Biochemist: The target is magnesium chelatase from Cyanophyceae, possibly just one domain of it, with this sequence: MVNETFINDPEMRQRLMELNPHSFRRIVGTLLEVNGRGYWETSEENIAQLQELYQVIEDRIEGVSGG

The starting binder is a nanobody, numbered sequentially rather than by an antibody scheme: EVQLVESGGGLVQPGGSLRLSCAASGRTSSISLMAWFRQAPGQEREFVAGILIEIGTTLYADSVRGRFTNSRDNSKNTLYLQMNSLRAEDTAVYYCAAVLFTDEPILGDEEDMDYWGQGTLVTVSS

A model of the two together, with the target as the first chain:
């Protein structure tokens, strides 16, 4: 079960990364987009965590693809 | 294909409440976002509320935050919009919309919606 608690849960982050990093990137990217439009509010700390996480997922995907 | 059917619209006094329903049918497992938009006469259609299906996150436009509550029936693909403290400016045709799964982030814009319902009228008047 996926919910917003992954932002502050390292074990859930790791499971989502291993399960499907492309879906995880979409989820994180979507949260950042809807926050930017004002449809979803969260702390500045959570936004910083999501931005860093988006980059980590991108690096994981590029490492697998680019090898 | 996905079909969306709205219901629950009607006439209500200012300060009143109304609950809208959107029943989704067809290939609903492909839906990633369900949302409500509204259009008042002479206005463009605007985002009201939504729910990201994968994670359950609820989304709201600033104009309705704190007054409207989005929820979903776990056993059915039905989206609800509980509308409280209604105002005259909430008068509009309310549309249910859905976005299918894609590899790209969902923006929540009208142009991103893959399916639309036919709408249900909400009138807030004395």
């Amino acid at each position: 079960m996926v919910n917003e608690t992954f932002i502050n849960d390292p074990e859930m982050r790791q499971r989502l990364m291993e399960l499907n990093p492309h879906s995880f990137r979409r989820i994180v990217g979507t949260l950042l987009e809807v926050n930017g439009r004002g449809y979803w509010e969260t702390s500045e700390e959570n936004i910083a965590q999501l931005q860093e996480l988006y980059q980590v997922i991108e690096d994981r995907i590029e490492g697998v693809s680019g090898g | 294909e996905v079909q969306l059917v709205e219901s629950g619209g009607g006439l209500v006094q200012p300060g009143g409440s109304l609950r809208l329903s959107c029943a989704a049918s067809g290939r609903t497992s492909s839906i990633s976002l369900m949302a409500w938009f509204r259009q008042a006469p002479g206005q463009e259609r605007e985002f009201v509320a939504g729910i990201l299906i994968e994670i359950g996150t609820t989304l709201y436009a600033d104009s309705v935050r704190g007054r409207f509550t989005n929820s979903r029936d776990n056993s059915k693909n039905t989206l609800y919009l509980q509308m409280n403290s209604l105002r005259a400016e909430d008068t509009a045709v309310y549309y249910c919309a859905a976005v299918l799964f894609t590899d790209e982030p969902i923006l929540g814009d009208e142009e991103d919606m893959d399916y639309w319902g036919q709408g249900t009228l909400v009138t807030v008047s004395s």

How does it sit?

Structural biologist: Every structure and outcome here is a computational prediction, with no assay behind it. The binder lies against a target helix and the following loop. In CDR2, Leu52, Ile55 and Leu59 cover a largely hydrophobic patch including target Ile27, Thr30, Leu31, Val34 and Trp40. CDR3 follows the helix, while the framework meets the loop around target Tyr39. Binder Glu54, Asp109 and Arg65 form salt bridges with target Arg26, Arg37 and Glu41, respectively.

Biochemist: Would ordering T102I give me a better predicted binder than I have now?

Structural biologist: No, an equivalent one. This CDR3 position hydrogen-bonds to target Arg26 through its backbone, which isoleucine does equally well. Thr102 stays.

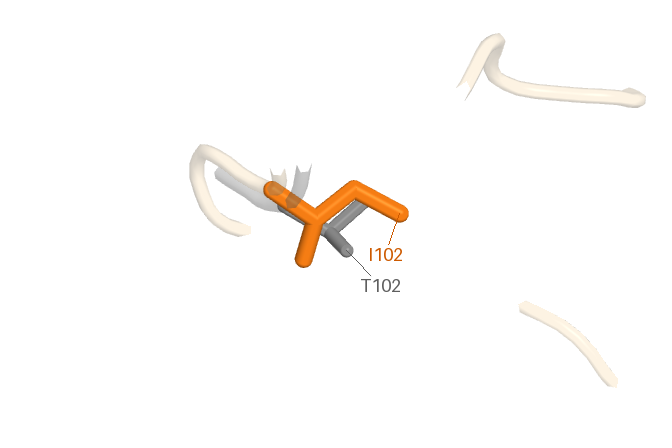
T102I has no target residue near enough to draw; close-ups show old side chains in gray, new ones in orange and target residues in blue. Only one of the repeated predictions is pictured each time, with dashes for its possible hydrogen bonds; a bond that most other predictions lack is treated as absent in the text.

Biochemist: Does D103S disrupt association with the target?

Structural biologist: No, predicted association is essentially unaffected. Aspartate and serine both only graze target Arg26 from CDR3, so the charge seems to contribute little here. Asp103 stays.

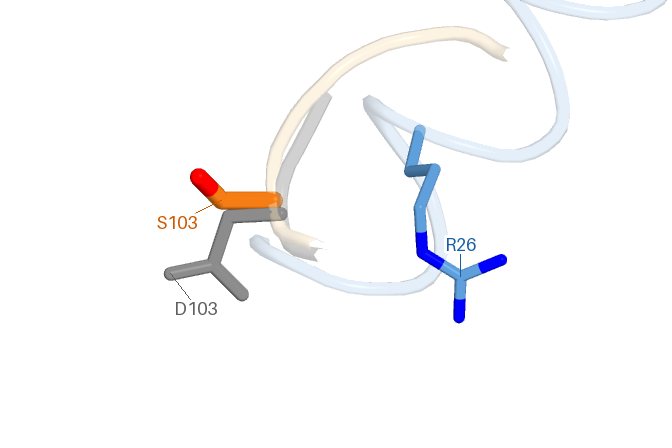
D103S beside target Arg26.

Biochemist: Is the I55V mutant predicted to bind more weakly than the running best, or more strongly?

Structural biologist: Probably neither; the predictions are roughly equal. Ile55 in CDR2 rests against target Val2, Asn3, Ile27 and Leu31, whereas the shorter valine just brushes Asn3 and Ile27. That packing appears dispensable, though isoleucine is kept.

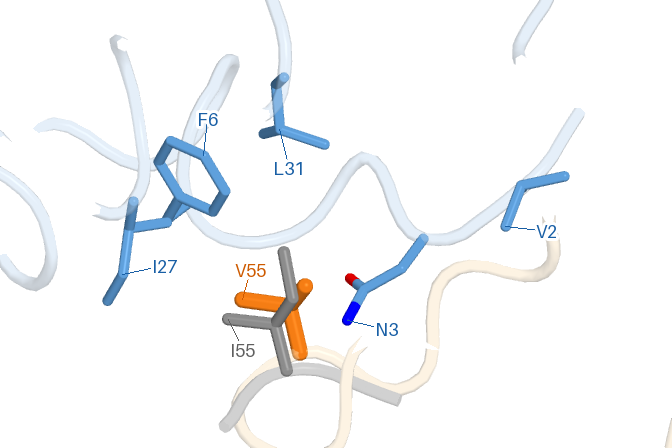
I55V with target Val2, Asn3, Phe6, Ile27 and Leu31.

Biochemist: Pick the word for predicted binding with P105T: stronger or weaker?

Structural biologist: Weaker. Pro105 in CDR3 sits on target Gly29. Threonine also reaches target Thr30 and Glu33, and binder Ile55 gains a backbone hydrogen bond with target Val2, so the contacts don't explain the decline. Perhaps proline's ring holds the loop in shape. It stays.

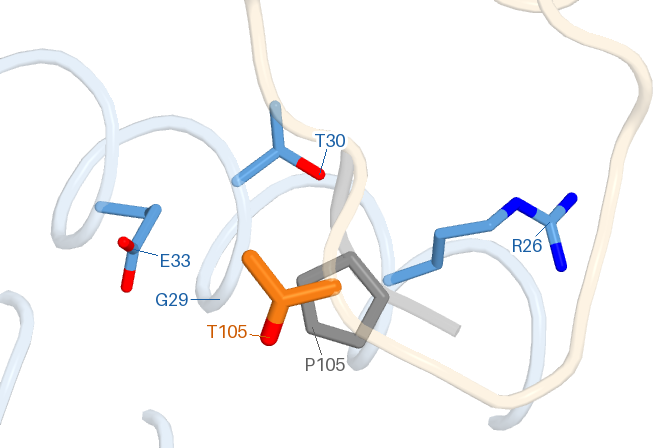
P105T with target Arg26, Gly29, Thr30 and Glu33.

Biochemist: Is it correct to say that L107W outperforms the running best?

Structural biologist: Incorrect; predicted binding is on par. Leu107 in CDR3 lies against target Glu33, and its backbone hydrogen-bonds to target Arg37. Tryptophan packs against both but loses that bond, possibly an even trade. Leucine stays.

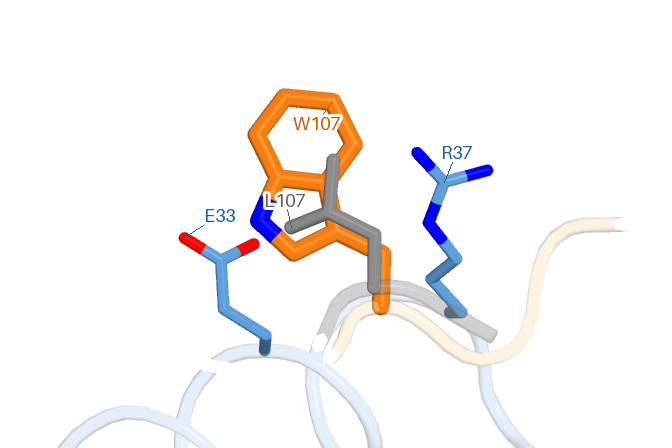
L107W with target Glu33 and Arg37.

Biochemist: Would L52R be expected to get me a better binder?

Structural biologist: No, a far worse one, by prediction. Leu52 in CDR2 rests on target Thr30, while the mutant has no reliable docked arrangement. A long, charged side chain plausibly suits neither the hydrophobic patch nor nearby target Arg26. The edit is dropped.

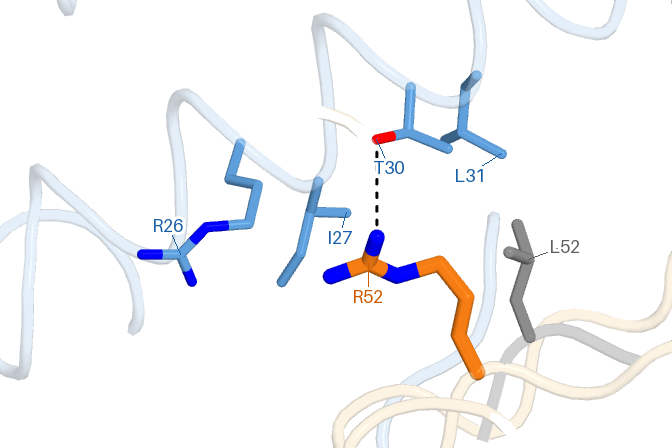
L52R with target Arg26, Ile27, Thr30 and Leu31.

Biochemist: Does L107E disrupt association?

Structural biologist: Yes, predicted association is severely disrupted, and the binder cannot be placed with confidence. Glutamate would put negative charge where leucine touches target Glu33. Since bulky tryptophan is tolerated, repulsion seems a likelier cause than size. Leucine stays.

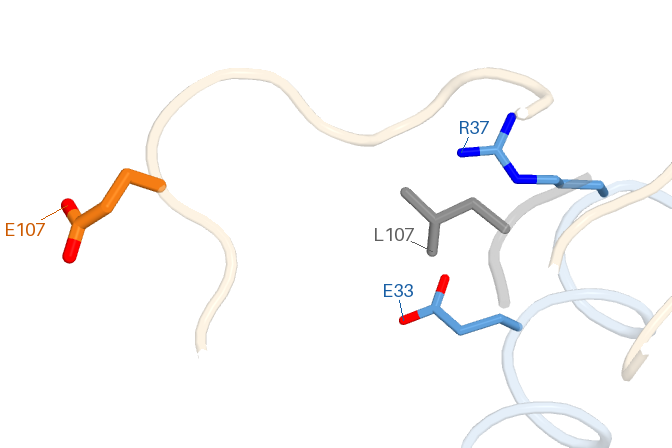
L107E, laid onto the earlier design's pose, with target Glu33 and Arg37.

Biochemist: Would L59R+E104R+I106L be expected to bind more weakly or more strongly?

Structural biologist: Much more weakly, most likely; no convincing complex emerges from the prediction. In the running best, CDR2's Leu59 nestles among target Val34, Tyr39 and Trp40. In CDR3, Glu104 skims target Arg26 and the Ile106 backbone bonds to target Thr30. Charge in that hydrophobic cluster is my suspect, but the edits can't be separated. None is kept.

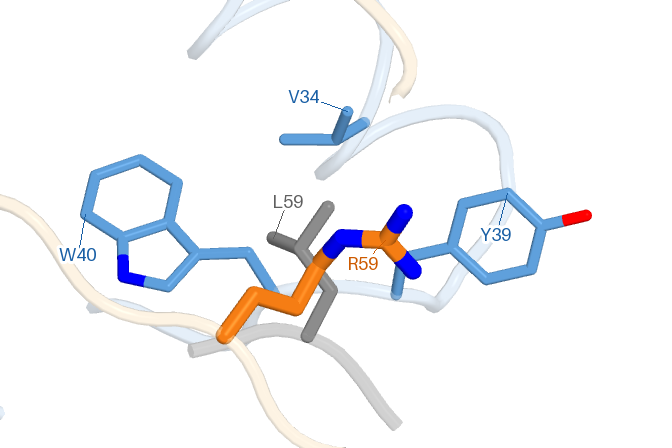
L59R with target Val34, Tyr39 and Trp40.

Biochemist: And for I106V, is modelled binding stronger or weaker?

Structural biologist: Neither; about equal in the prediction. Valine preserves the backbone hydrogen bond to target Thr30 and adds packing against it, so a smaller branched side chain seems sufficient. Ile106 stays.

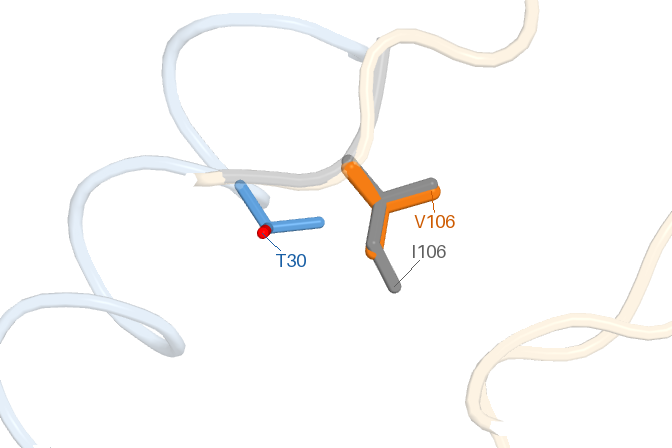
I106V with target Thr30.

Biochemist: Does L52S+I55L+P105S outperform the running best?

Structural biologist: No, it is predicted to fall far short, with no trustworthy pose. The serines replace nonpolar side chains resting on target Thr30 and Gly29, while leucine alters the branching against target Ile27 and Leu31. Lost packing and a looser CDR3 could both contribute. All are discarded.

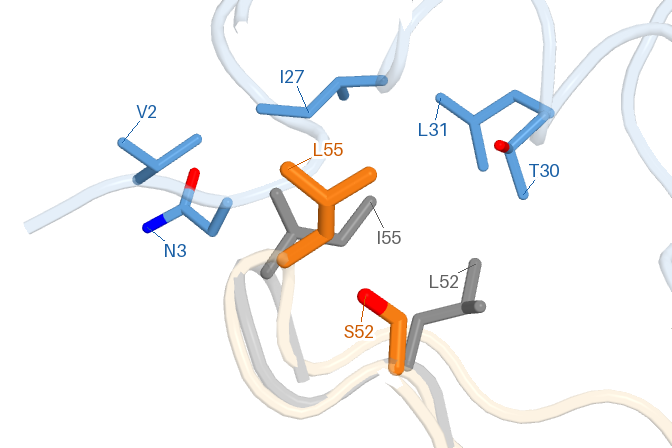
I55L and L52S, laid onto the earlier design's pose, with target Val2, Asn3, Ile27, Thr30 and Leu31.

Biochemist: Would ordering T57V give me a better predicted binder?

Structural biologist: No, the prediction is for an equivalent one. Thr57 in CDR2 hydrogen-bonds to target Glu4 and leans on target Trp40. Valine, lacking the hydroxyl, gives up Glu4 but touches target Leu31 as well as Trp40, which may compensate. Threonine stays.

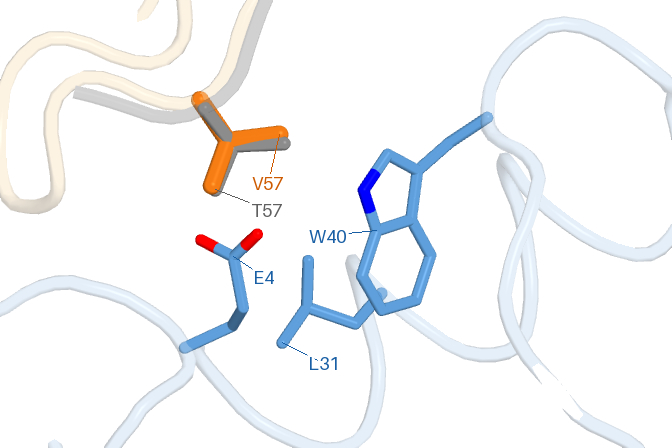
T57V with target Glu4, Leu31 and Trp40.

Biochemist: Does T57P disrupt association?

Structural biologist: Yes, predicted association is weakened. Proline exchanges target Glu4 for Leu31 and keeps Trp40, just as valine does, so contacts alone don't account for it. Its constrained backbone and missing amide hydrogen may distort CDR2. Threonine again stays.

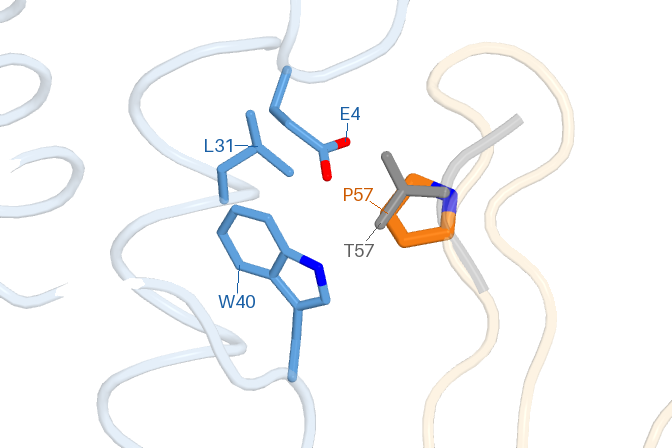
T57P with target Glu4, Leu31 and Trp40.

Biochemist: Is G108P predicted to bind more weakly than the running best, or more strongly?

Structural biologist: More strongly, by the prediction. Gly108 in CDR3 hardly reaches target Tyr39, but proline fits against target Val34, Arg37 and Tyr39. Filling that space, and perhaps stiffening the loop, apparently outweighs losing the backbone bond from binder Leu107 to Arg37. This becomes the running best.

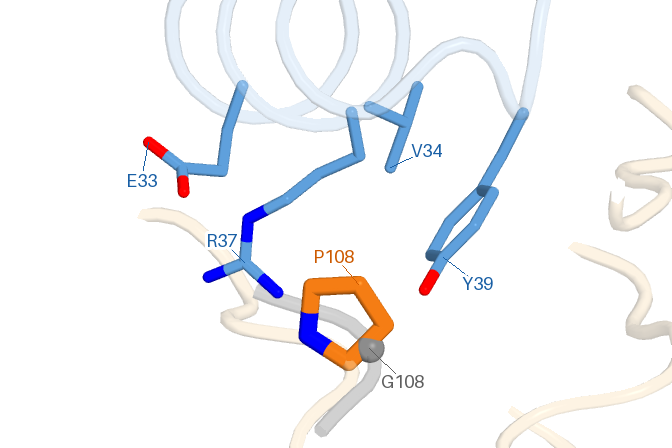
G108P with target Glu33, Val34, Arg37 and Tyr39.

Biochemist: Which word fits the computed binding of L52Y+L59P+P108L, stronger or weaker?

Structural biologist: Weaker, by a large predicted margin. Tyr52 keeps target Thr30 and adds Val34, but Pro59 leaves target Val34 and Trp40 for Tyr39, and Leu108 retains only Tyr39. Binder Thr57 also loses its bond to target Glu4, Arg65 its salt bridge to target Glu41, and Ile106 its packing on target Thr30. The interface seems to loosen broadly, with no single edit isolated. None is kept.

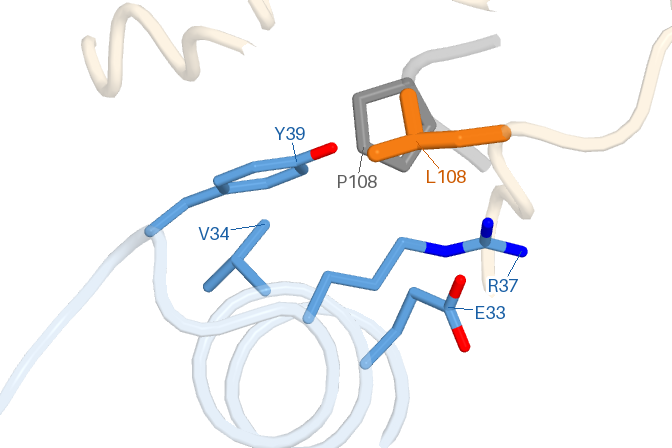
P108L with target Glu33, Val34, Arg37 and Tyr39.

Biochemist: Is it correct that E54Q+P105H+I106T outperforms the running best?

Structural biologist: Incorrect; it underperforms in the prediction. Gln54 reduces the salt bridge with target Arg26 to a hydrogen bond. His105 still covers target Gly29, and Thr106 keeps its backbone bond to target Thr30 but loses the packing. Binder Pro108 slips off target Arg37, although Leu107 gains contact there and Thr57 reaches target Leu31. The lost charge pair or proline could each be responsible. These edits are dropped.

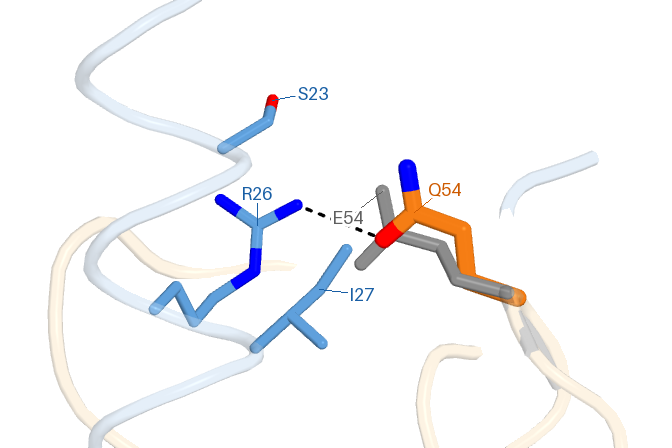
E54Q with target Ser23, Arg26 and Ile27.

Biochemist: Would ordering F101K be expected to give me a better binder?

Structural biologist: Yes, a better predicted binder. Both side chains lie against target Arg26 from CDR3, which hardly explains favoring a like charge. Elsewhere, Ser32 in CDR1 gains a hydrogen bond to Arg26, Leu52 reaches target Leu31 and Ile55 reaches target Leu16, while Thr57 loses its bond to target Glu4. The benefit may come from this resettling. Lys101 joins Pro108 in the running best.

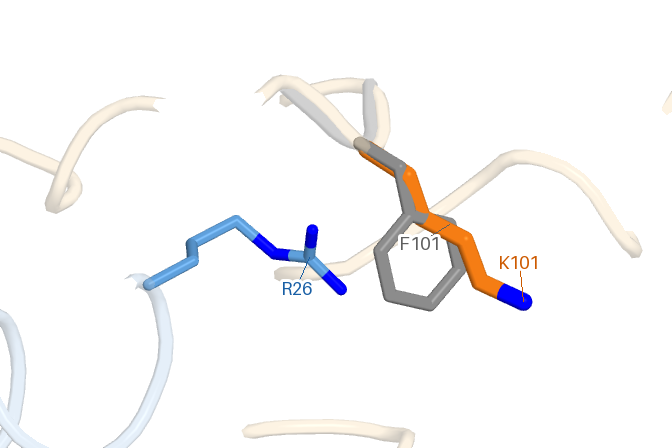
F101K with target Arg26, the old binder laid onto the new pose.

Biochemist: Does G56E+E104K+L107T disrupt association?

Structural biologist: No, predicted association is promoted. Gly56 in CDR2 scarcely touches target Arg15, whereas glutamate packs against it and forms a salt bridge. Position 104 still only skims target Arg26, Thr107 maintains contact with target Glu33, and binder Asp103 loses packing on target His22. The new charge pair is a plausible cause, but it isn't tested alone. All three edits are carried forward.

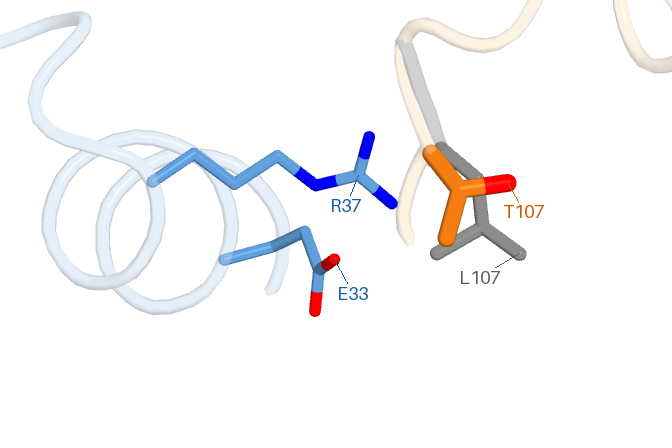
L107T with target Glu33 and Arg37.

Biochemist: Would T102E be expected to bind more weakly or more strongly?

Structural biologist: Probably neither; the predictions are roughly equal. Glutamate keeps the backbone bond to target Arg26 without forming a salt bridge. As with isoleucine, the side chain seems to matter little. Thr102 stays.

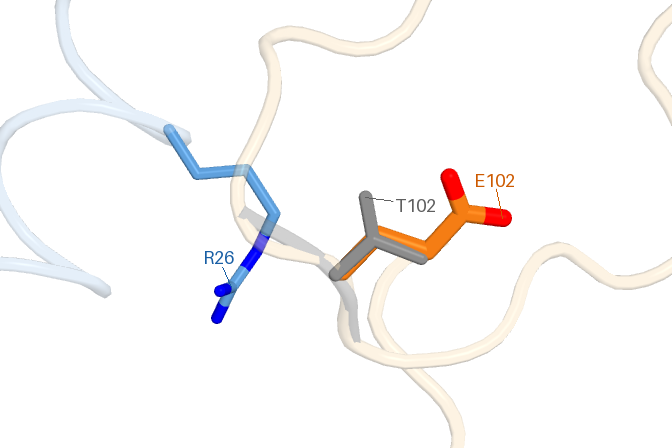
T102E beside target Arg26.

Biochemist: Which design comes out best overall?

Structural biologist: The one carrying G56E+F101K+E104K+L107T+G108P, which has a confidently modelled interface and is predicted to bind far better than the start: EVQLVESGGGLVQPGGSLRLSCAASGRTSSISLMAWFRQAPGQEREFVAGILIEIETTLYADSVRGRFTNSRDNSKNTLYLQMNSLRAEDTAVYYCAAVLKTDKPITPDEEDMDYWGQGTLVTVSS

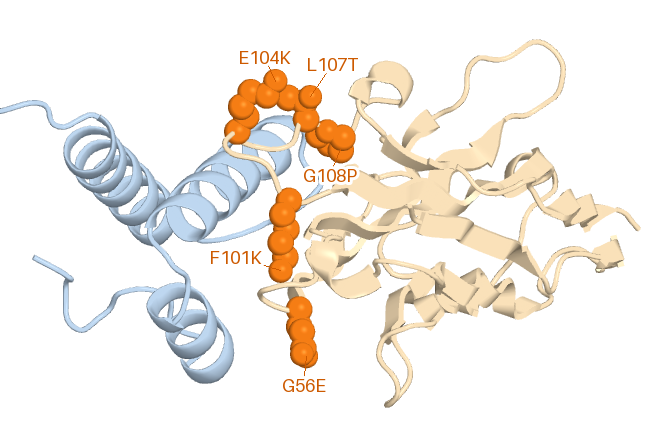
The final complex, with the target pale blue, the binder pale orange and side chains differing from the start as orange spheres.

Biochemist: What does this target want from a binder?

Structural biologist: The predictions favor a nonpolar core: binder Leu52, Ile55 and Leu59 over target Ile27, Thr30, Leu31, Val34 and Trp40, with Pro105 on target Gly29 and Pro108 against target Val34, Arg37 and Tyr39.

Around it, acids meet the target's arginines. In the final model, binder Glu54 pairs with Arg26, Glu56 with Arg15, Asp109 with Arg37 and Asp103 with Arg25, although serine at 103 is tolerated in the starting design. Lysine is favored over phenylalanine at binder position 101, perhaps indirectly. Framework Phe47 and Tyr60 hold target Tyr39, and Arg65 pairs with target Glu41.

Binder positions 102 and 106 supply backbone hydrogen bonds and allow some substitution, while 55 and 57 accept valine. The predictions argue against arginine at 52, glutamate at 107, proline at 57 and threonine at 105. Replacing Leu59 or neutralizing Glu54 also looks risky, though that evidence comes only from combined edits.